The target is ribosomal RNA small subunit methyltransferase G from Actinomycetota, possibly a single domain of it.

Target sequence: MADLDPVQHEGLLRVLGEAQRIGALGTQPVHEIIDHATAFVDALPITTQSCVDLGSGAGVPGLVIAIARPHLQVTLVDRRSKRTDSLQRAVLVLGIHDRVTVVCADVEDFSRRPGIRRSFDAACARGFGPPVYTIEWSSELVRTGGVVVVSEPPAESPDRWEHLQLEPLGIARYQRTGRVAVFHVEHS

Starting minibinder sequence: MLFAELARARAEARRRFAELAPSVPPDAIASVEVPLRDADGRPIEGYTVTFLYDFATGGMNPTIRLDR

Nothing here is measured: all structures and effects on binding are predictions.

What happens with Asp54→Phe, in the binder's second strand, where the aspartate only grazes the target's Leu92?

Binding is predicted to weaken sharply, and the variant cannot be placed reliably on the target. So slight a contact does not explain the loss, though a bulky ring may suit this position poorly. The starting sequence remains the working design.

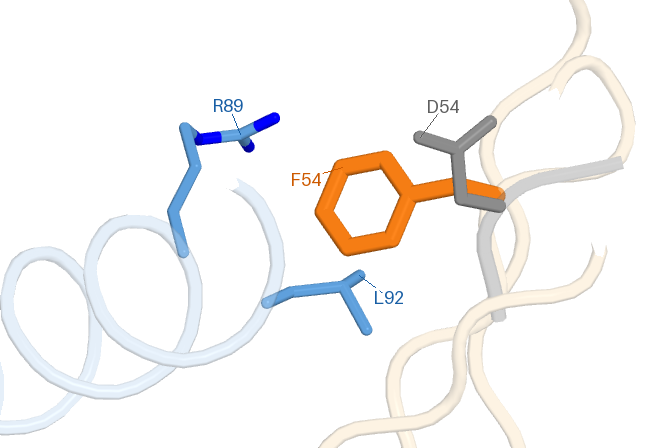
Asp54→Phe is overlaid on the earlier pose, with the old side chain gray, the new one orange, and target residues Arg89 and Leu92 blue. These views use one predicted model apiece and draw its polar contacts as dashes; only those that persist from model to model count as bonds in the text.

How does Tyr47→Lys fare, given that this second-strand tyrosine lies against the target's Arg113 and hydrogen-bonds to it?

It is predicted to weaken binding greatly and is dropped. No dependable pose emerges, but trading an aromatic ring for a positive charge beside an arginine plausibly costs packing and adds repulsion.

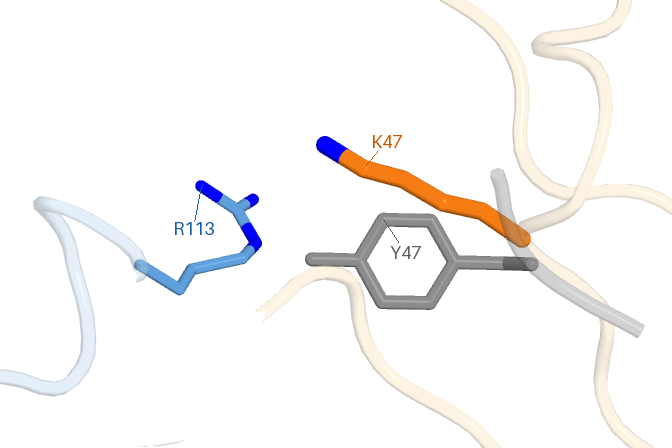
Tyr47→Lys is overlaid on the earlier pose beside the target's Arg113.

What about Ile64→Pro, where the binder's third strand makes backbone hydrogen bonds with the target's Val102 and Cys104?

Predicted binding weakens severely, leaving no credible pose, so isoleucine stays. Proline lacks an amide hydrogen and restricts the backbone, which probably disrupts this pairing of strands.

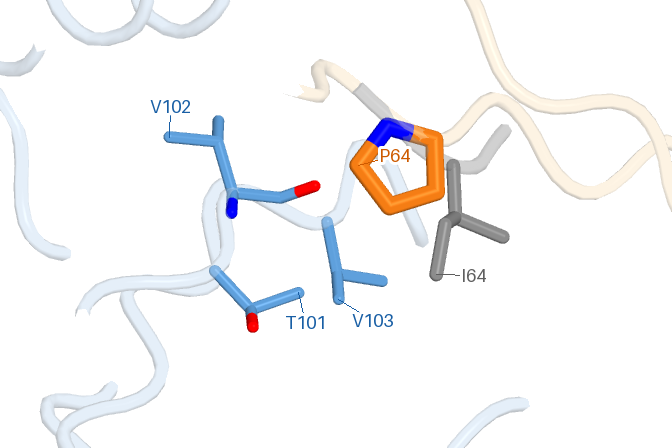
Ile64→Pro is overlaid on the earlier pose with target residues Thr101, Val102 and Val103.

What does Thr50→Arg do in the second strand, where the threonine's backbone hydrogen-bonds to the target's Gln88?

This substitution is predicted to strengthen binding greatly, and it enters the working design. Arginine keeps the backbone bond, adds a side-chain hydrogen bond to Gln88, and lies against the target's Asp85 in a salt bridge. Its reach and charge appear to suit this target helix, outweighing the loss of the hydrogen bond from binder Tyr47 to target Arg113.

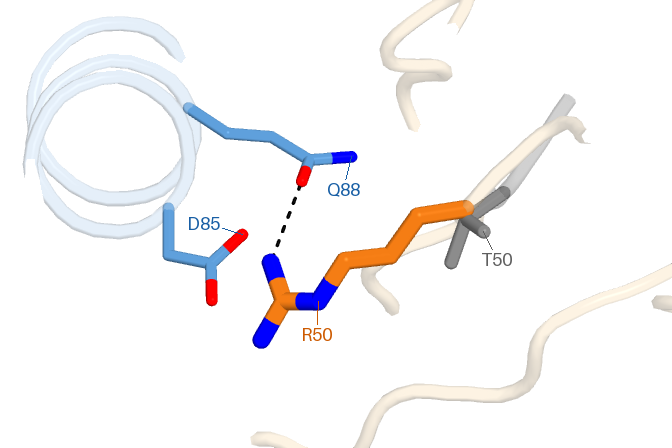
Thr50→Arg is shown with the target's Asp85 and Gln88.

Does Asp67→Thr matter, at a binder loop position with no lasting target contact?

The variant is predicted to weaken binding and is set aside. Threonine makes no lasting contact either, so the interface offers no explanation.

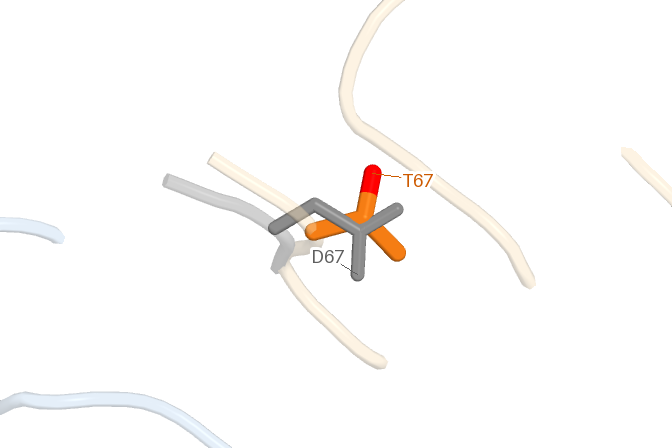
Asp67→Thr is shown with no target residue close enough to draw.

What follows from Tyr47→Phe, now that the tyrosine only brushes the target's Arg113?

A large weakening of binding is predicted, and tyrosine is retained. Phenylalanine rests against Arg113, and the binder's Arg68 gains contact with the target's Asp109, neither of which accounts for the loss. Since lysine also fares badly here, the ring and hydroxyl may both matter.

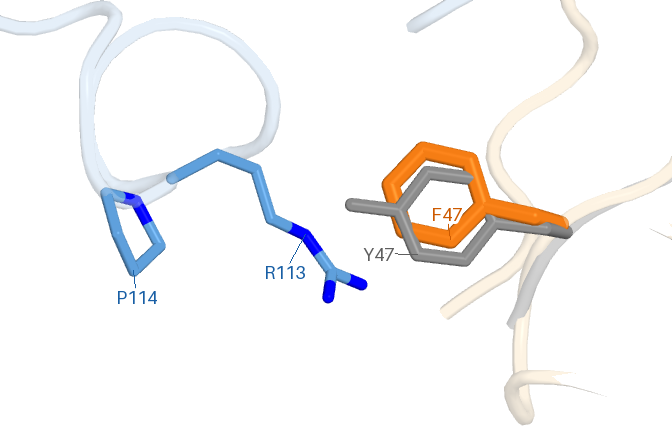
Tyr47→Phe appears beside target residues Arg113 and Pro114.

How does the third strand take Thr63→Ile, where threonine hydrogen-bonds to the target's Gln88 and touches its Val102?

Binding is predicted to weaken, so threonine stays. Isoleucine touches the target's Thr84, Gln88 and Val102 but cannot make the hydrogen bond. Elsewhere the binder's Met1 and Gly46 gain contacts, while its Arg50 and Leu52 lose some packing on the target helix. A small polar side chain seems the better partner for Gln88.

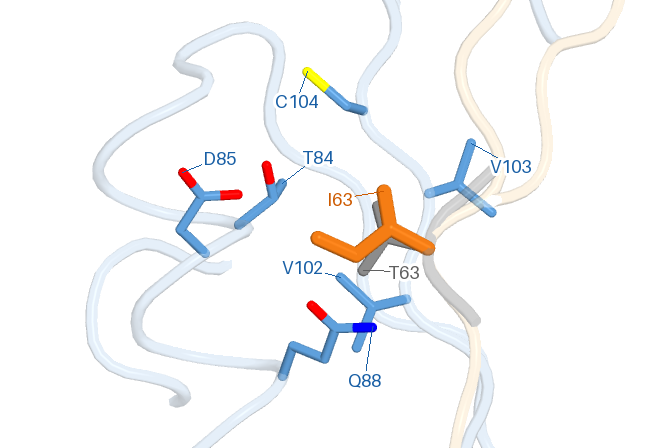
Thr63→Ile is shown among target residues including Thr84, Gln88 and Val102.

What comes of Arg15→Glu/Gly59→Ala, when the arginine, in the binder's first helix, has no steady target contact and the third-strand glycine skims the target's Leu92 and His97?

Together they are predicted to strengthen binding, and both are carried forward. Alanine settles against Leu92, while Glu15 has no steady partner on the target. The added methyl group may improve hydrophobic packing, but neither substitution is tried alone, so the credit cannot be assigned.

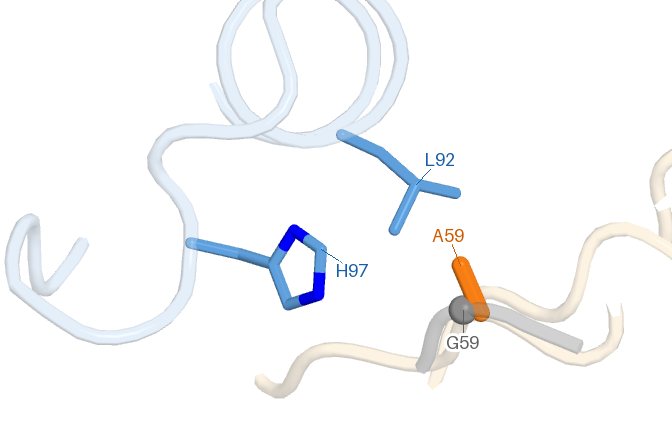
Gly59→Ala is shown with the target's Leu92 and His97.

And Phe51→Ala, at a second-strand residue that only just reaches the target's Gln88?

It is predicted to weaken binding drastically, with no reliable pose, and is discarded. The faint target contact explains little. The ring may instead support the binder's own fold, holding the neighboring Arg50 and Leu52 in place.

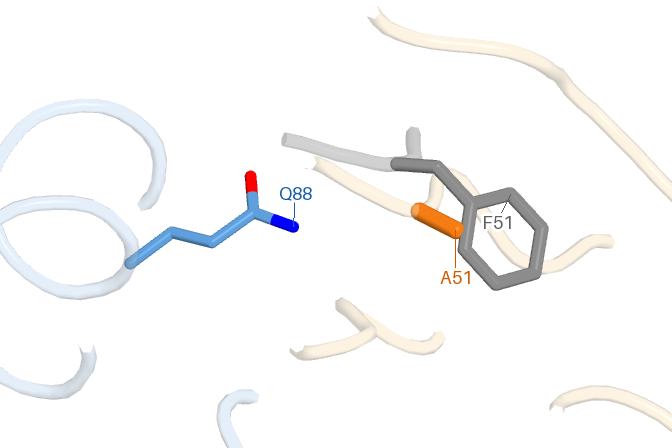
Phe51→Ala appears near the target's Gln88.

What is the effect of Phe3→Pro, at the start of the binder's first helix, where phenylalanine has no persistent target contact?

Proline is predicted to strengthen binding and joins the working design. It makes no persistent contact itself, but the backbone of binder Gly46 gains a hydrogen bond to target Arg113. Proline often fits the first turn of a helix, and the benefit is probably indirect.

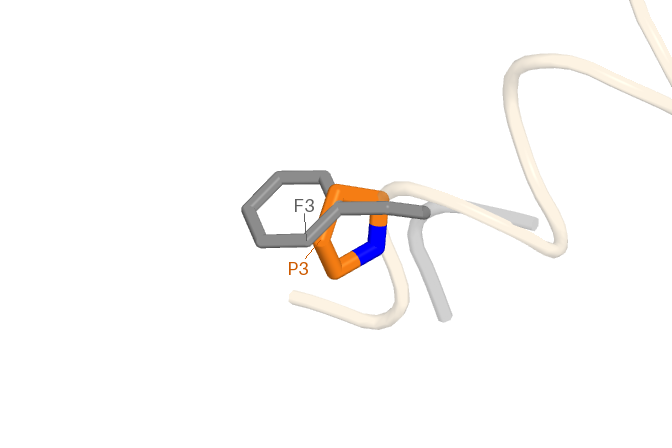
Phe3→Pro is shown with no target residue within drawing range.

Does Ala4→Asp, at the next helix position and likewise without steady target contact, make a difference?

Predicted binding is essentially unchanged, and alanine is kept. Aspartate also finds no regular partner on the target, which may be why the added charge matters so little.

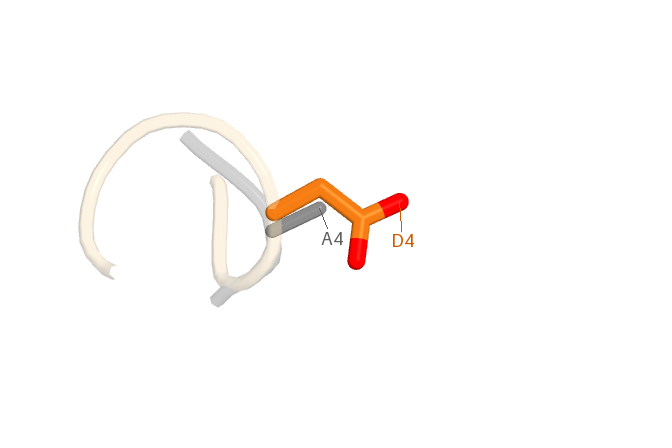
Ala4→Asp is shown without target residues, none being near enough.

How does Arg50→Gln compare, given the arginine's salt bridge to target Asp85 and hydrogen bonds to target Gln88?

Glutamine is predicted to weaken binding, so arginine remains. The new residue hydrogen-bonds to both partners but loses the salt bridge and packing with Asp85, and the bond from binder Gly46 to target Arg113 also disappears. This suggests that neutral hydrogen bonds do not fully replace a positive charge opposite Asp85.

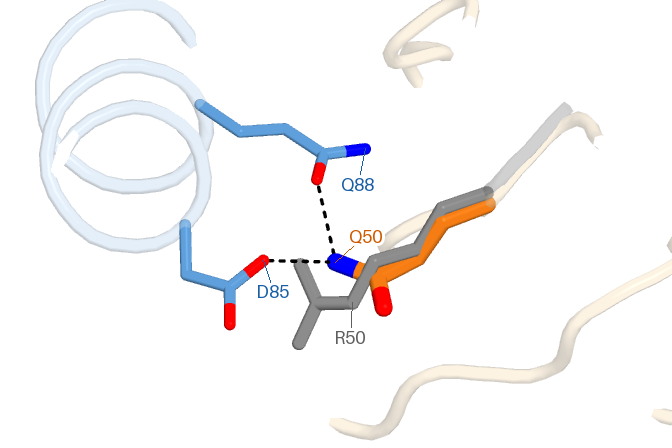
Arg50→Gln is shown with target residues Asp85 and Gln88.

What about Pro62→Asp in the third strand, where proline lightly touches the target's Gln88 and Val102?

Binding is predicted to stay about level, and the working design keeps proline. Aspartate touches the same residues just as lightly. The binder's Met1 and Asn61 gain contacts while its Leu66 loses contact with target Val103, shifts that apparently amount to little.

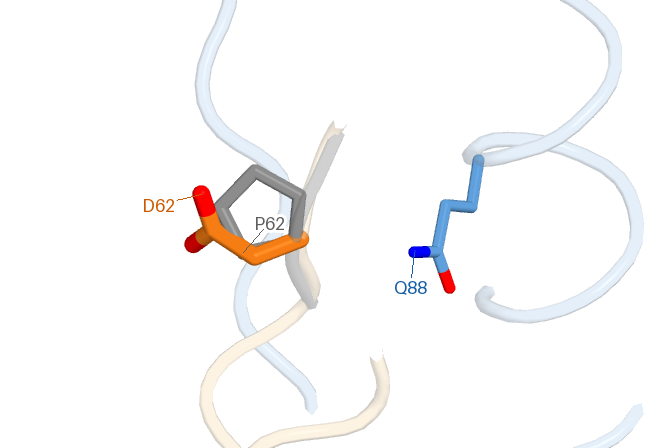
Pro62→Asp appears beside the target's Gln88.

Where does Glu45→Asn/Leu66→Phe lead, when the loop glutamate grazes target Arg113, and the third-strand leucine nestles among target Val103, Ala105, Phe110 and Arg113 while pairing with the backbone of Cys104?

The pair is predicted to weaken binding and is not adopted. Asn45 has no steady contact, while Phe66 keeps all the leucine's partners. The target's Arg113 gains a hydrogen bond with binder Tyr47 and loses the one with Gly46. Either the altered loop or the larger side chain could be responsible.

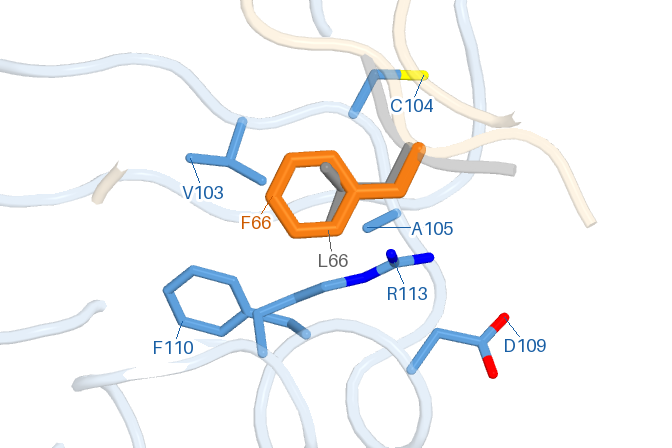
Leu66→Phe is shown among target residues including Val103, Ala105, Phe110 and Arg113.

What results from Asn61→Phe/Thr63→Ile, where both third-strand residues hydrogen-bond to the target's Gln88, the asparagine also touching its Leu92 and His97 and the threonine its Val102?

Binding is predicted to weaken steeply, and both original residues stay. No trustworthy pose is found. Removing two polar side chains around Gln88 is a likely cause. Thr63→Ile was already unfavorable alone in an earlier design, and the share due to Asn61→Phe is not isolated.

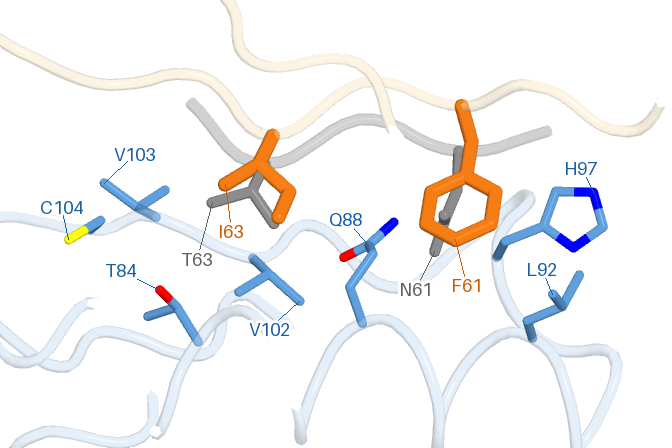
Asn61→Phe/Thr63→Ile is shown with target residues including Gln88, Leu92, His97 and Val102.

How does Asp54→Tyr behave, at the aspartate that just brushes the target's Leu92?

This variant is predicted to weaken binding greatly and is left behind. Tyrosine does rest against Leu92, and the binder's Glu45 and Leu66 pick up contacts. However, binder Gly46 loses its bond to target Arg113, and binder Arg50 and Leu66 lose packing against target Asp85 and Val103, respectively. As with phenylalanine, a large ring may unsettle the fit, or the aspartate may help shape the binder itself.

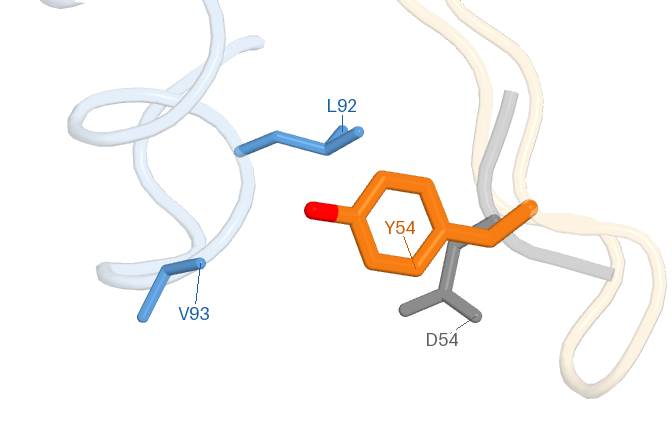
Asp54→Tyr appears with the target's Leu92 and Val93.

What does Leu52→Ala do, where the second-strand leucine lies across the target's Gln88, Arg89 and Leu92?

The shorter side chain is predicted to weaken binding, so leucine is kept. Alanine reaches only Gln88, and a new hydrogen bond to that residue from binder Asn61 apparently cannot make up for the lost coverage of the helix.

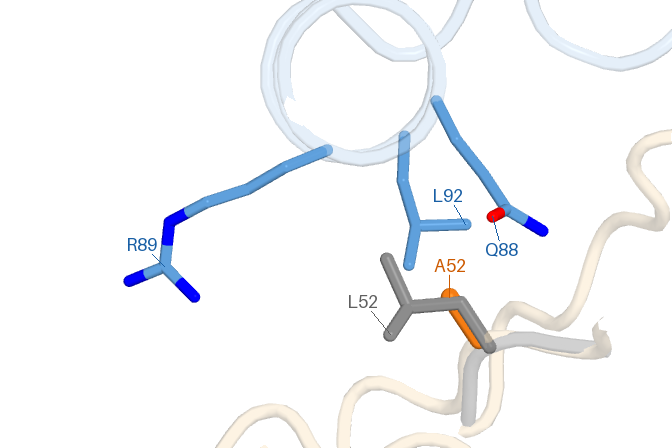
Leu52→Ala is shown with target residues Gln88, Arg89 and Leu92.

Which design comes out best overall?

It carries Phe3→Pro/Arg15→Glu/Thr50→Arg/Gly59→Ala, which together are predicted to strengthen binding greatly over the start, with a confidently modelled interface.

Final sequence: MLPAELARARAEARERFAELAPSVPPDAIASVEVPLRDADGRPIEGYTVRFLYDFATGAMNPTIRLDR

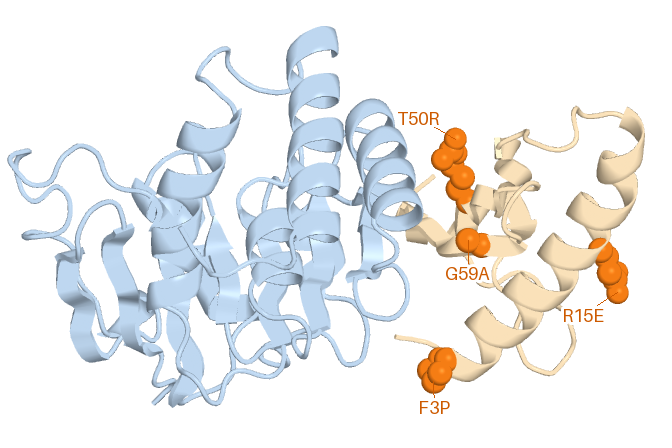
The final complex shows the target in pale blue and the binder in pale orange, with side chains that differ from the start as orange spheres.

So what does this target want from a binder?

The predictions favor a strand whose backbone, at binder Ile64 and Leu66, pairs with the target's Val102 and Cys104, with Leu66 tucked against the target's Ala105 and Phe110. Along the target helix, they favor a long, positively charged side chain at binder position 50 for Asp85, small polar residues at 61 and 63 for Gln88, and leucine at 52 to cover Arg89 and Leu92. Tyrosine is the preferred residue among those tried at binder position 47, beside the target's Arg113. Binder Ala59, which adds packing on target Leu92, is supported only in combination with Glu15.

The predictions argue against proline at binder position 64, aromatic rings at 54, trimming 51 or 52 to alanine, and hydrophobic replacements for the polar partners of target Gln88. They also favor the binder's Pro3 and Asp67, so a residue without steady target contact is not necessarily free to change.